# Tuning an antibody Fv against a Thermoprotei nucleotidyl transferase domain protein

The target was a polymerase nucleotidyl transferase domain-containing protein from Thermoprotei.

Target sequence: MSWEYLKRKWEERKEILKNARQYVKLIKEICVKKIDPDCRVILFGSIARGNYRIDSDIDVLIITDKAKSVWDKANIEVIIERELNIGDPFEFHIVNKNEYENWYKKFIDIYEEF

Starting Fv, numbered sequentially along each chain: VH: QVQLQESGPGLVKPSETLSLTCTVSGFNYDTDEIHWVRQAPGKGLEWLGVIDSSGETSYNTPFTSRLTISVDTSKNQFSLKLSSVTAADTAVYYCARDELFALEHWGQGTLVTVSS VL: EIVLTQSPDFQSVTPKEKVTITCRASQSNGLLLHWYQQKPDQSPKLLIKHSNILQSGIPSRFSGSGSGTDFTLTINSLEAEDAATYYCQQRYNDLYTFGQGTKLEIK

Modelled complex:
Amino acid sequence: MSWEYLKRKWEERKEILKNARQYVKLIKEICVKKIDPDCRVILFGSIARGNYRIDSDIDVLIITDKAKSVWDKANIEVIIERELNIGDPFEFHIVNKNEYENWYKKFIDIYEEF
Amino acid sequence: QVQLQESGPGLVKPSETLSLTCTVSGFNYDTDEIHWVRQAPGKGLEWLGVIDSSGETSYNTPFTSRLTISVDTSKNQFSLKLSSVTAADTAVYYCARDELFALEHWGQGTLVTVSS
Amino acid sequence: EIVLTQSPDFQSVTPKEKVTITCRASQSNGLLLHWYQQKPDQSPKLLIKHSNILQSGIPSRFSGSGSGTDFTLTINSLEAEDAATYYCQQRYNDLYTFGQGTKLEIK
């Protein structure tokens, strides 16, 4: 990989991080339109806390009862990634309502729901 | 294939209401949104607003008091009404389908002239 | 609200030359910028989504790049049929904004 390619990817990453909320809004729209009209999408982690760094991930929680199996979760992630041509710096956490109530809800402190 | 066709009167008098219809085939009522965009002669594109199949709208700020966009899902028809028109509203009016975050499909456009 | 400013407003170009059109956003919106082509007396046509995703059916001589506030559309070897007006467009806070347009003519 050339230095110019890596620099361009780093600059793209920086701009995506600065605009994380605009992307998460689009992720919510994809989820509602193509996955589950009742889905919930939550931004959490360092972006939501306001202390992110250039090497941070954008942590996105997607709550949907369409996420029944590991295969369902993988398919949901692929749909979102393909529609926006994204991957880095997003980290998707795709769970059903039971998993959210039993695990994630207890550990997420600062968040923004979309 | 998605097709969009604008229709309406080509001439509207000042102070009256401009009324246009967009007939859409191949529309996905669960996911697709319809936009209205206009272009004054020799000028650039101006976004007017958008509506989804449930009737929820968003309008460009200068038009919020004059513009109404509506849908009749039984007829696959979307309507635009712009009240209190002036010569500045003379333009080609397009409807366009937003399949996914961009305006992927456009109608042919219809010219509306505002003149006495 | 984003203001999109294109450059140049007009350019006269020789066939087979490389053409670059720029779009500057008044504030950053990631890579969420789209390009359209409008030939004379025709409806606009989507060329590129999200800065750099070439749409199906669009010739490979077209490409896009940029992020943040500075974006470019490139036509690598201009053909006569590329004479058109080109617009950039973004969505921000549920509002859609077009640039003022860049008109390309063939010399």

All structures and binding outcomes described here came from computational prediction, and none was measured.

## Trial 1

Changing T to V at VH position 31 and F to G at VH position 101 gave a large predicted loss. VH T31 in CDR-H1 had rested against target K33, and VH F101 in CDR-H3 had covered the hydrophobic target residues L26, I30 and L84. The variant could not be placed reliably, and the effects of the two changes were not separated.

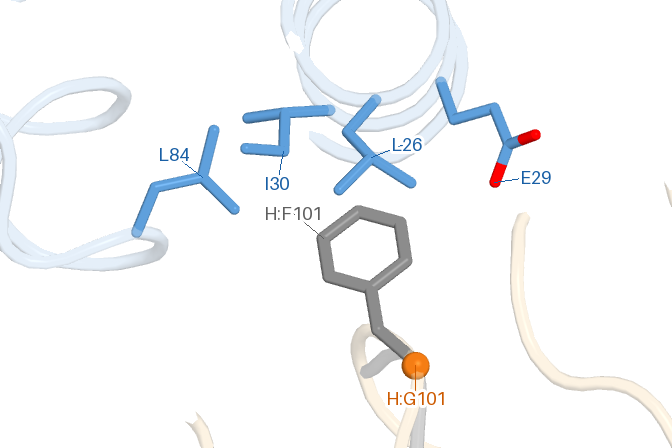
F to G at VH position 101, overlaid on the earlier pose, with the old side chain gray, the new residue orange and target L26, E29, I30 and L84 blue. Throughout, dashed lines are the polar contacts of just the one model drawn; the text counts only contacts that most of the models share.

## Trial 2

With L to F at VL position 32, the design ranked far lower than the start. This CDR-L1 leucine had nestled against target Y23 and L26, and no dependable binding mode emerged after the change. Both side chains are hydrophobic, so the ring's size or shape was the likely problem.

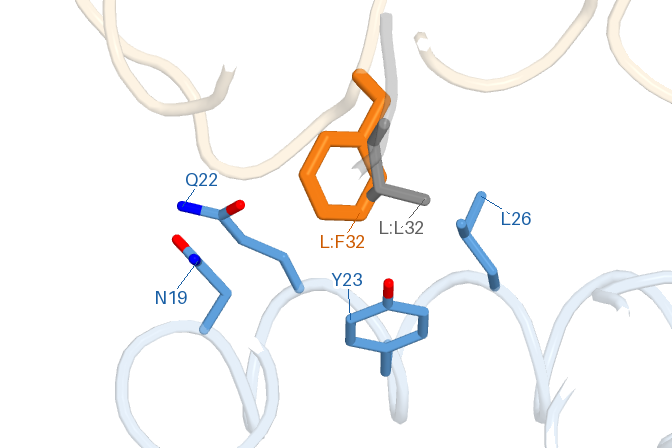
L to F at VL position 32, with target N19, Q22, Y23 and L26.

## Trial 3

Combining E to Y at VH position 99 with G to L at VL position 30 made a much poorer predicted binder. VH E99 in CDR-H3 had lacked a stable target contact, while VL G30 in CDR-L1 had grazed target E15, N19 and Y23. The modelled complex was too uncertain to show what either larger side chain did.

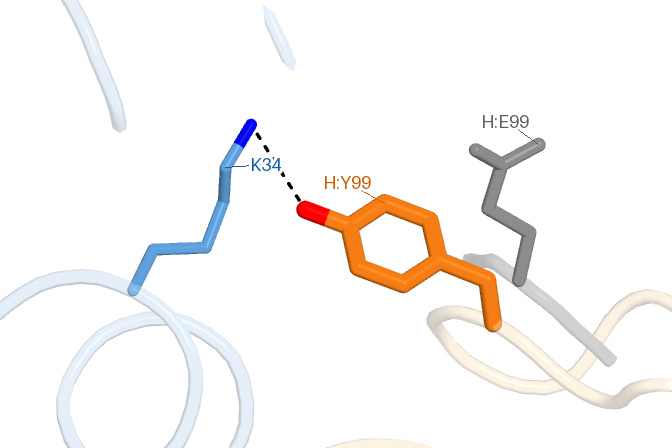
E to Y at VH position 99, with target K34.

## Trial 4

A variant with E to Y at VH position 99, G to L at VL position 30 and Y to F at VL position 92 greatly underperformed the start in silico. VL Y92 in CDR-L3 had leaned on target Q22. Removing its hydroxyl did not rescue the other two changes, and the binding mode remained unresolved.

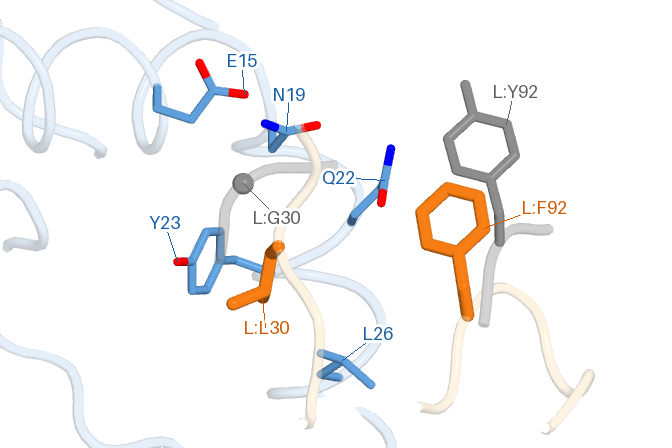
G to L at VL position 30 and Y to F at VL position 92, with target E15, N19, Q22, Y23 and L26.

## Trial 5

On its own, E to Y at VH position 99 left the ranking essentially level and was not kept. Where glutamate had no steady partner, tyrosine only brushed target K34. This pointed toward VL position 30 as the source of the previous two losses.

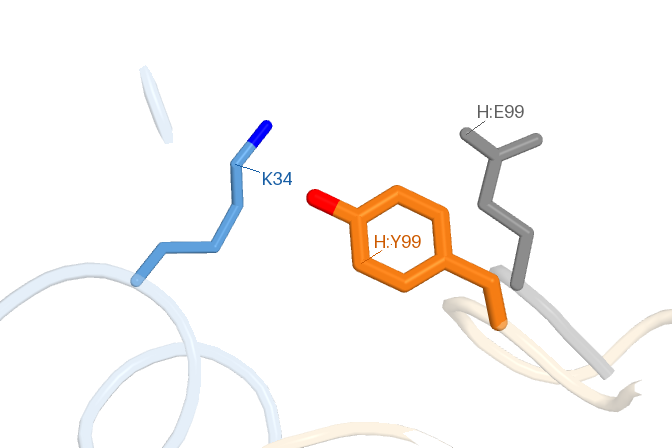
E to Y at VH position 99, beside target K34.

## Trial 6

The single change G to L at VL position 30 produced a large predicted loss, enough to account for trials 3 and 4. Glycine's light contact with target E15, N19 and Y23 gave way to an unreliable complex. Glycine needs little room and permits unusual backbone angles, and either property may have mattered here.

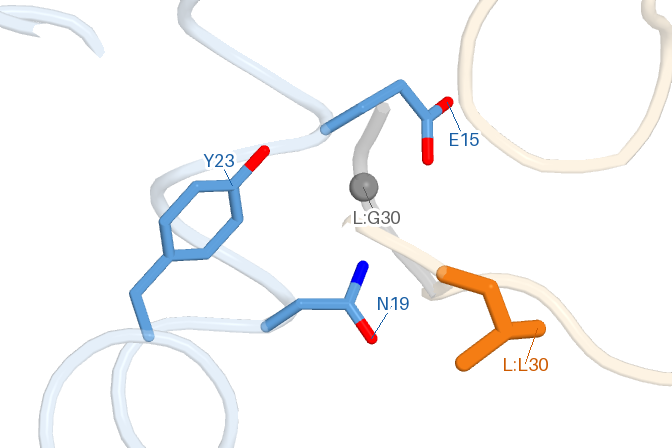
G to L at VL position 30, overlaid on the earlier pose, with target E15, N19 and Y23.

## Trial 7

Together, D to K at VH position 30, F to G at VH position 101 and R to N at VL position 91 gave a predicted gain, replacing the start as the best design so far.

VH position 30 in CDR-H1 had no steady target contact before or after. VH G101 gave up the ring's packing against target L26, I30 and L84, retaining only a faint touch on L26. In CDR-L3, VL R91 had formed a salt bridge with target E29 but also lay near the like-charged target K25; asparagine did neither.

Elsewhere, VH D32 gained a salt bridge with target K33, and VH L100 gained packing against target L26 and a backbone hydrogen bond to target E29. VL H50 lost its contact with target L84, and VL D94 its salt bridge with target K25. Removing bulk may have let CDR-H3 settle against the helix, but no single change could be credited, and VH G101 had also been part of the loss in trial 1.

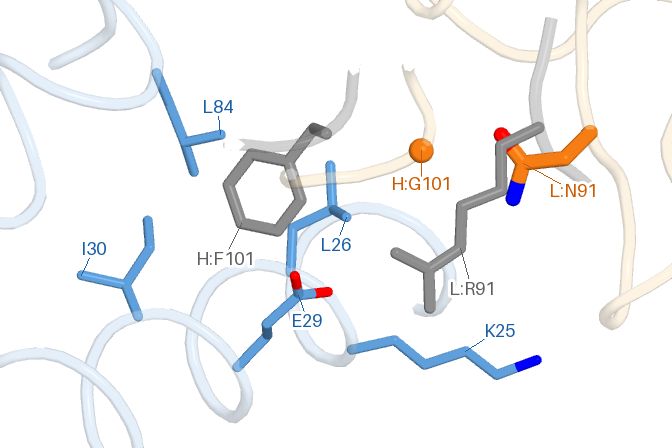
F to G at VH position 101 and R to N at VL position 91, with target K25, L26, E29, I30 and L84.

## Trial 8

The changes L to W at VH position 100, S to T at VL position 28 and N to F at VL position 29 ranked far lower than the best design so far. VH L100 had fitted against target L26, E29 and I30. In CDR-L1, VL S28 had hydrogen-bonded to target E15 and N19, and VL N29 had skimmed target N19 and Q22. Each change added bulk, so crowding was plausible, although no trustworthy structure showed it.

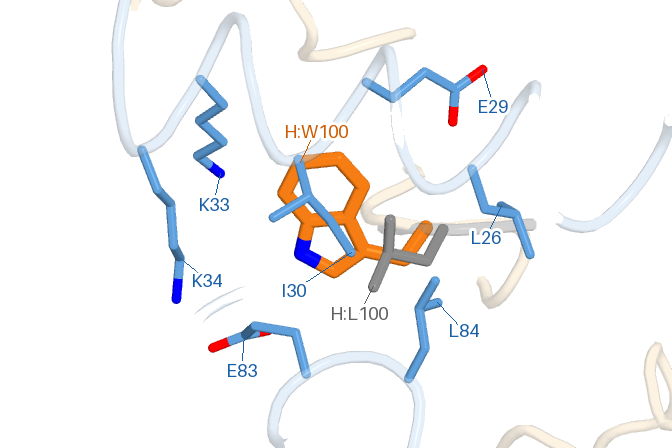
L to W at VH position 100, with target L26, E29, I30, K33, K34, E83 and L84.

## Trial 9

Pairing L to V at VL position 32 with Y to R at VL position 92 yielded a far poorer predicted binder. The leucine had contacted target Y23 and L26, and the tyrosine target Q22; the variant found no convincing placement. Valine may have been too short, or arginine a poor substitute for a flat ring.

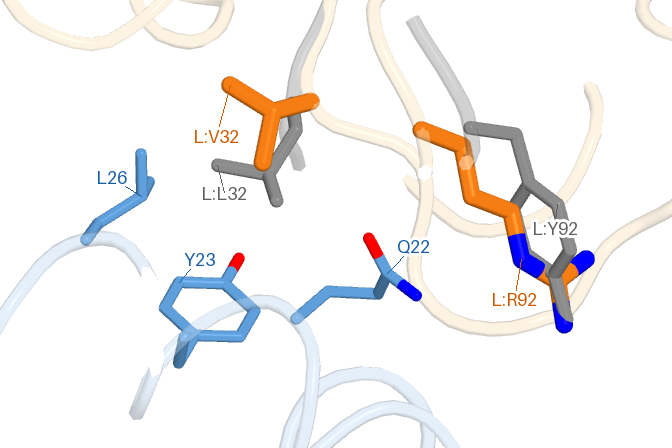
L to V at VL position 32 and Y to R at VL position 92, overlaid on the earlier pose, with target Q22, Y23 and L26.

## Trial 10

Changing only N to V at VL position 29 caused a large predicted loss. The asparagine had made just glancing contact with target N19 and Q22, yet the complex became uncertain without it. Those contacts did not explain so large an effect; a role in shaping CDR-L1 was one possibility.

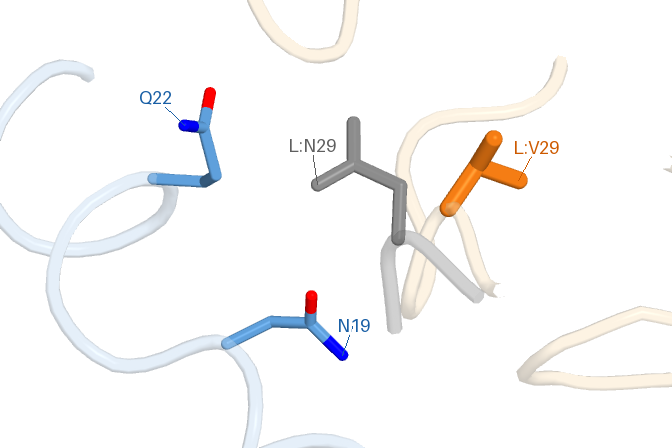
N to V at VL position 29, overlaid on the earlier pose, with target N19 and Q22.

## Trial 11

With E to D at VH position 99, L to N at VL position 32 and I to N at VL position 53, the design heavily underperformed in silico. In the best design so far, VH E99 lay near the like-charged target E83, VL L32 met target Y23 and L26, and VL I53 in CDR-L2 rested on target N85. The changes preserved the negative charge and made both packing residues polar, which might explain why no clear binding mode remained.

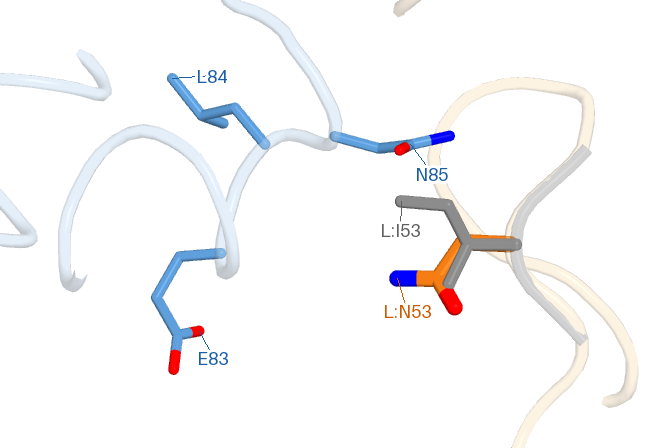
I to N at VL position 53, overlaid on the earlier pose, with target E83, L84 and N85.

## Trial 12

Applied to the trial 7 design, E to Y at VH position 99 ranked higher and was carried forward. Glutamate had sat close to the negative charge of target E83. Tyrosine instead packed against target K33 and E83 and hydrogen-bonded to E83, apparently turning a repulsion into a favorable contact. The same change had been neutral in trial 5, so its value depended on the rest of the binder.

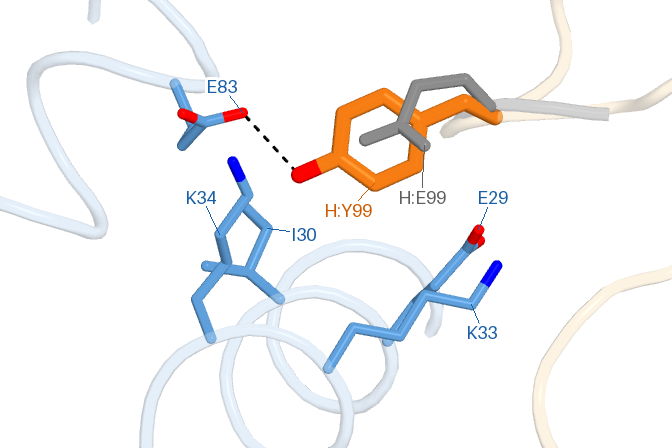
E to Y at VH position 99, with target E29, I30, K33, K34 and E83.

## Trial 13

Applied to the trial 12 design, G to L at VL position 30 ranked far lower. Glycine had only grazed target E15, N19 and Y23, whereas leucine pressed against N19, Q22 and Y23. However, VL S28 lost its hydrogen bonds to target E15 and N19, and VL L31 lost contact with target E12. The new side chain appeared to displace neighbors whose interactions were worth more than its own.

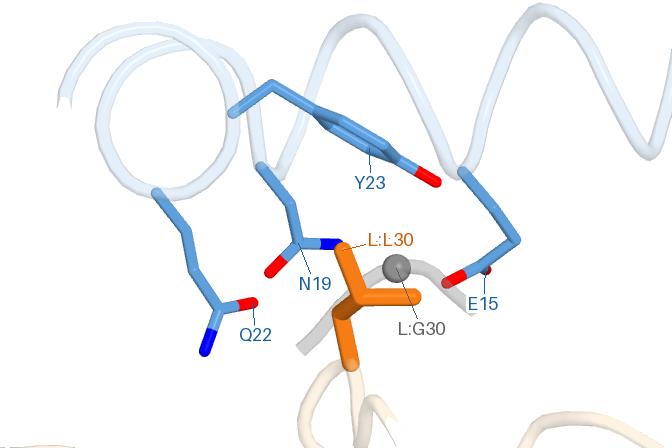
G to L at VL position 30, with target E15, N19, Q22 and Y23.

## Trial 14

A variant with D to T at VH position 98 and L to F at VH position 103 outperformed the best design so far in silico, and both CDR-H3 changes were kept. VH D98 had been near the like-charged target E29, while the neutral threonine lightly touched target E29 and K33. VH Y99 also gained packing against target E29. Neither residue at VH position 103 made steady target contact. Relief of repulsion was a reasonable explanation, though an indirect contribution from phenylalanine could not be excluded.

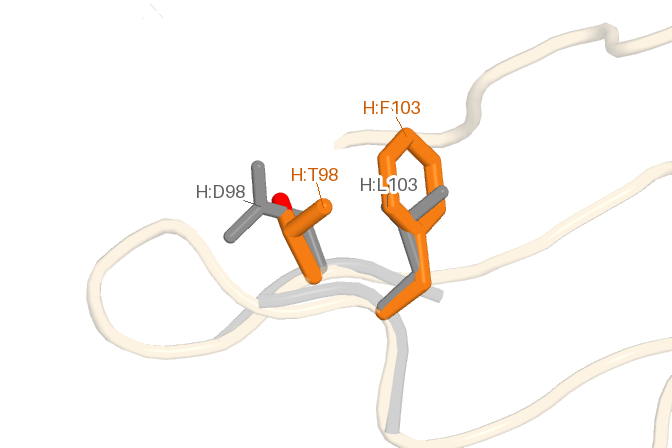
D to T at VH position 98 and L to F at VH position 103, with no target residue near enough to be drawn.

## Trial 15

Introducing S to Y at VL position 28 and L to Y at VL position 31 led to a large predicted loss. VL Y28 exchanged serine's hydrogen bonds to target E15 and N19 for packing against E12 and E15. VL L31 had lain against target E12 and I16, with a backbone hydrogen bond to Y23, but VL Y31 met target N85 instead.

The whole Fv shifted. VH K30 and VH E33 formed salt bridges with target D38 and K25, respectively, and VH Y99 reached target K34. Meanwhile, VH T31 lost target K33, VL I53 lost target N85, and VL N93 lost its hydrogen bond to target Q22. The rings probably did not fit the original arrangement, and the new contacts did not compensate.

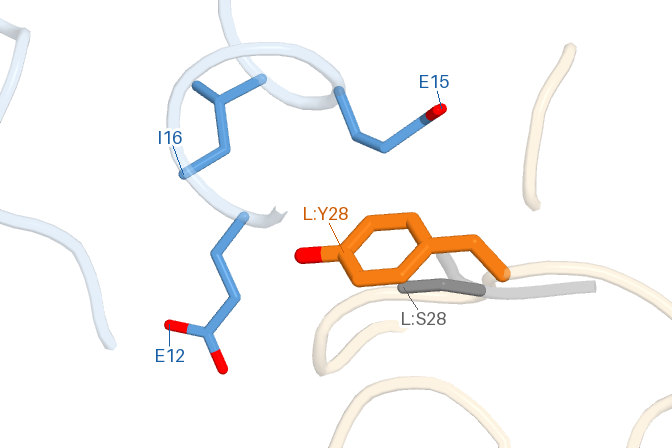
S to Y at VL position 28, with the old binder overlaid on the new pose beside target E12, E15 and I16.

## Trial 16

Changing Y to F at VH position 99 and L to I at VH position 100 made a much poorer predicted binder. VH Y99 had contacted target E29 and K33 and hydrogen-bonded to E83. VH L100 had packed against target L26, E29 and I30, with a backbone hydrogen bond to E29. The variant could not be positioned with confidence. Although both changes were conservative, the missing hydroxyl, the branch nearer the backbone, or both may have spoiled the fit.

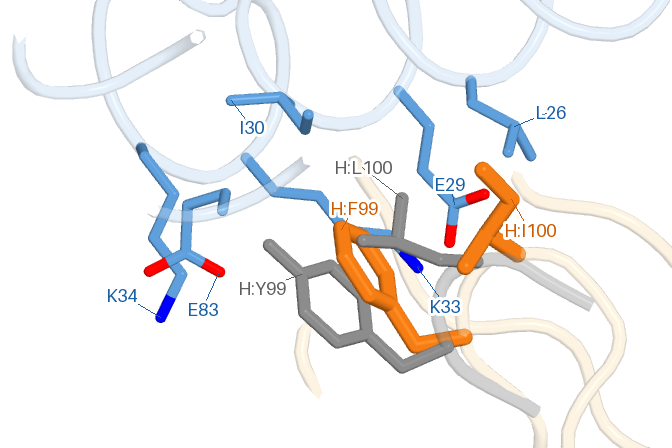
Y to F at VH position 99 and L to I at VH position 100, overlaid on the earlier pose, with target L26, E29, I30, K33, K34 and E83.

## Trial 17

After I to L at VL position 53, the ranking was about unchanged, and the change was not kept. Both side chains rested on the target loop residue N85, suggesting that either shape served. VH L100 gained contact with target E83 without a clear predicted benefit.

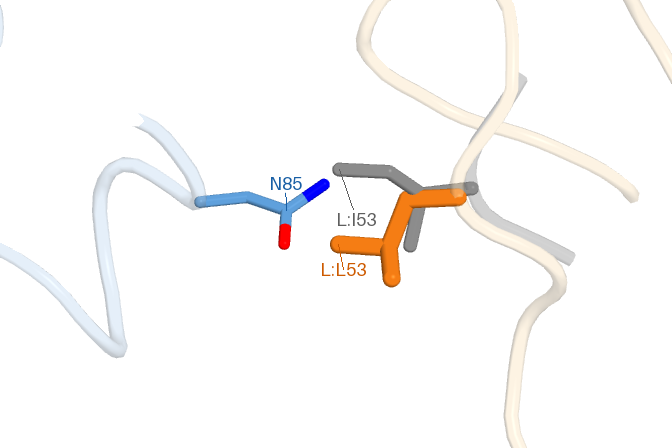
I to L at VL position 53, with target N85.

## The final design and what the predictions favored

The best design overall came from trial 14 and ranked far higher than the start. Its new residues were VH K30, T98, Y99, G101 and F103, and VL N91.

Final sequence: VH: QVQLQESGPGLVKPSETLSLTCTVSGFNYKTDEIHWVRQAPGKGLEWLGVIDSSGETSYNTPFTSRLTISVDTSKNQFSLKLSSVTAADTAVYYCARTYLGAFEHWGQGTLVTVSS VL: EIVLTQSPDFQSVTPKEKVTITCRASQSNGLLLHWYQQKPDQSPKLLIKHSNILQSGIPSRFSGSGSGTDFTLTINSLEAEDAATYYCQQNYNDLYTFGQGTKLEIK

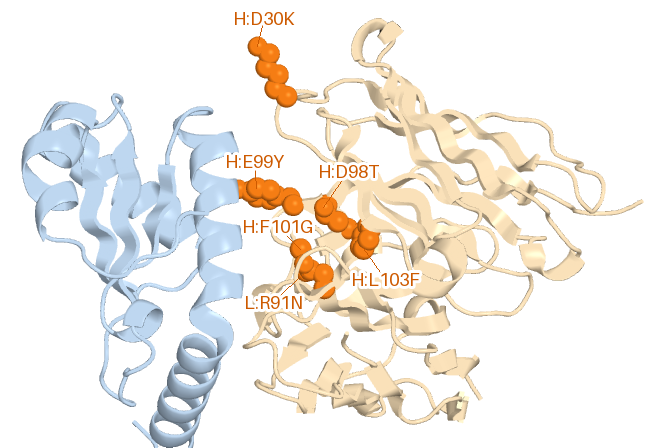
The final complex, with the target pale blue, the binder pale orange and side chains that differ from the start as orange spheres.

In the confidently predicted final interface, the Fv gripped a mostly helical surface. On VH, the predictions favored tyrosine at position 99, packing against target E29 and K33 and hydrogen-bonding to E83, beside leucine at position 100 on target L26, E29 and I30. VH T31 lay against target V32 and K33, and the acidic VH D32 paired with K33. Neutral residues at VH 98 and VL 91 and glycine at VH 101 were favored too, but only as parts of combinations.

On VL, the predictions favored leaving CDR-L1 intact: a small hydrogen-bonding S28 for target E15 and N19, then VL N29 and G30, and leucines at 31 and 32 for target E12, I16, Y23 and L26. VL Y92 packed against target Q22, and the polar VL N93 hydrogen-bonded to target Q22 and K25. VL position 53 accepted isoleucine or leucine.

The predictions disfavored added bulk in CDR-L1, valine at VL 29, and even a conservative joint replacement of VH Y99 and L100. They also suggested avoiding acidic CDR-H3 side chains near target E29 and E83, and new packing that came at the cost of established hydrogen bonds.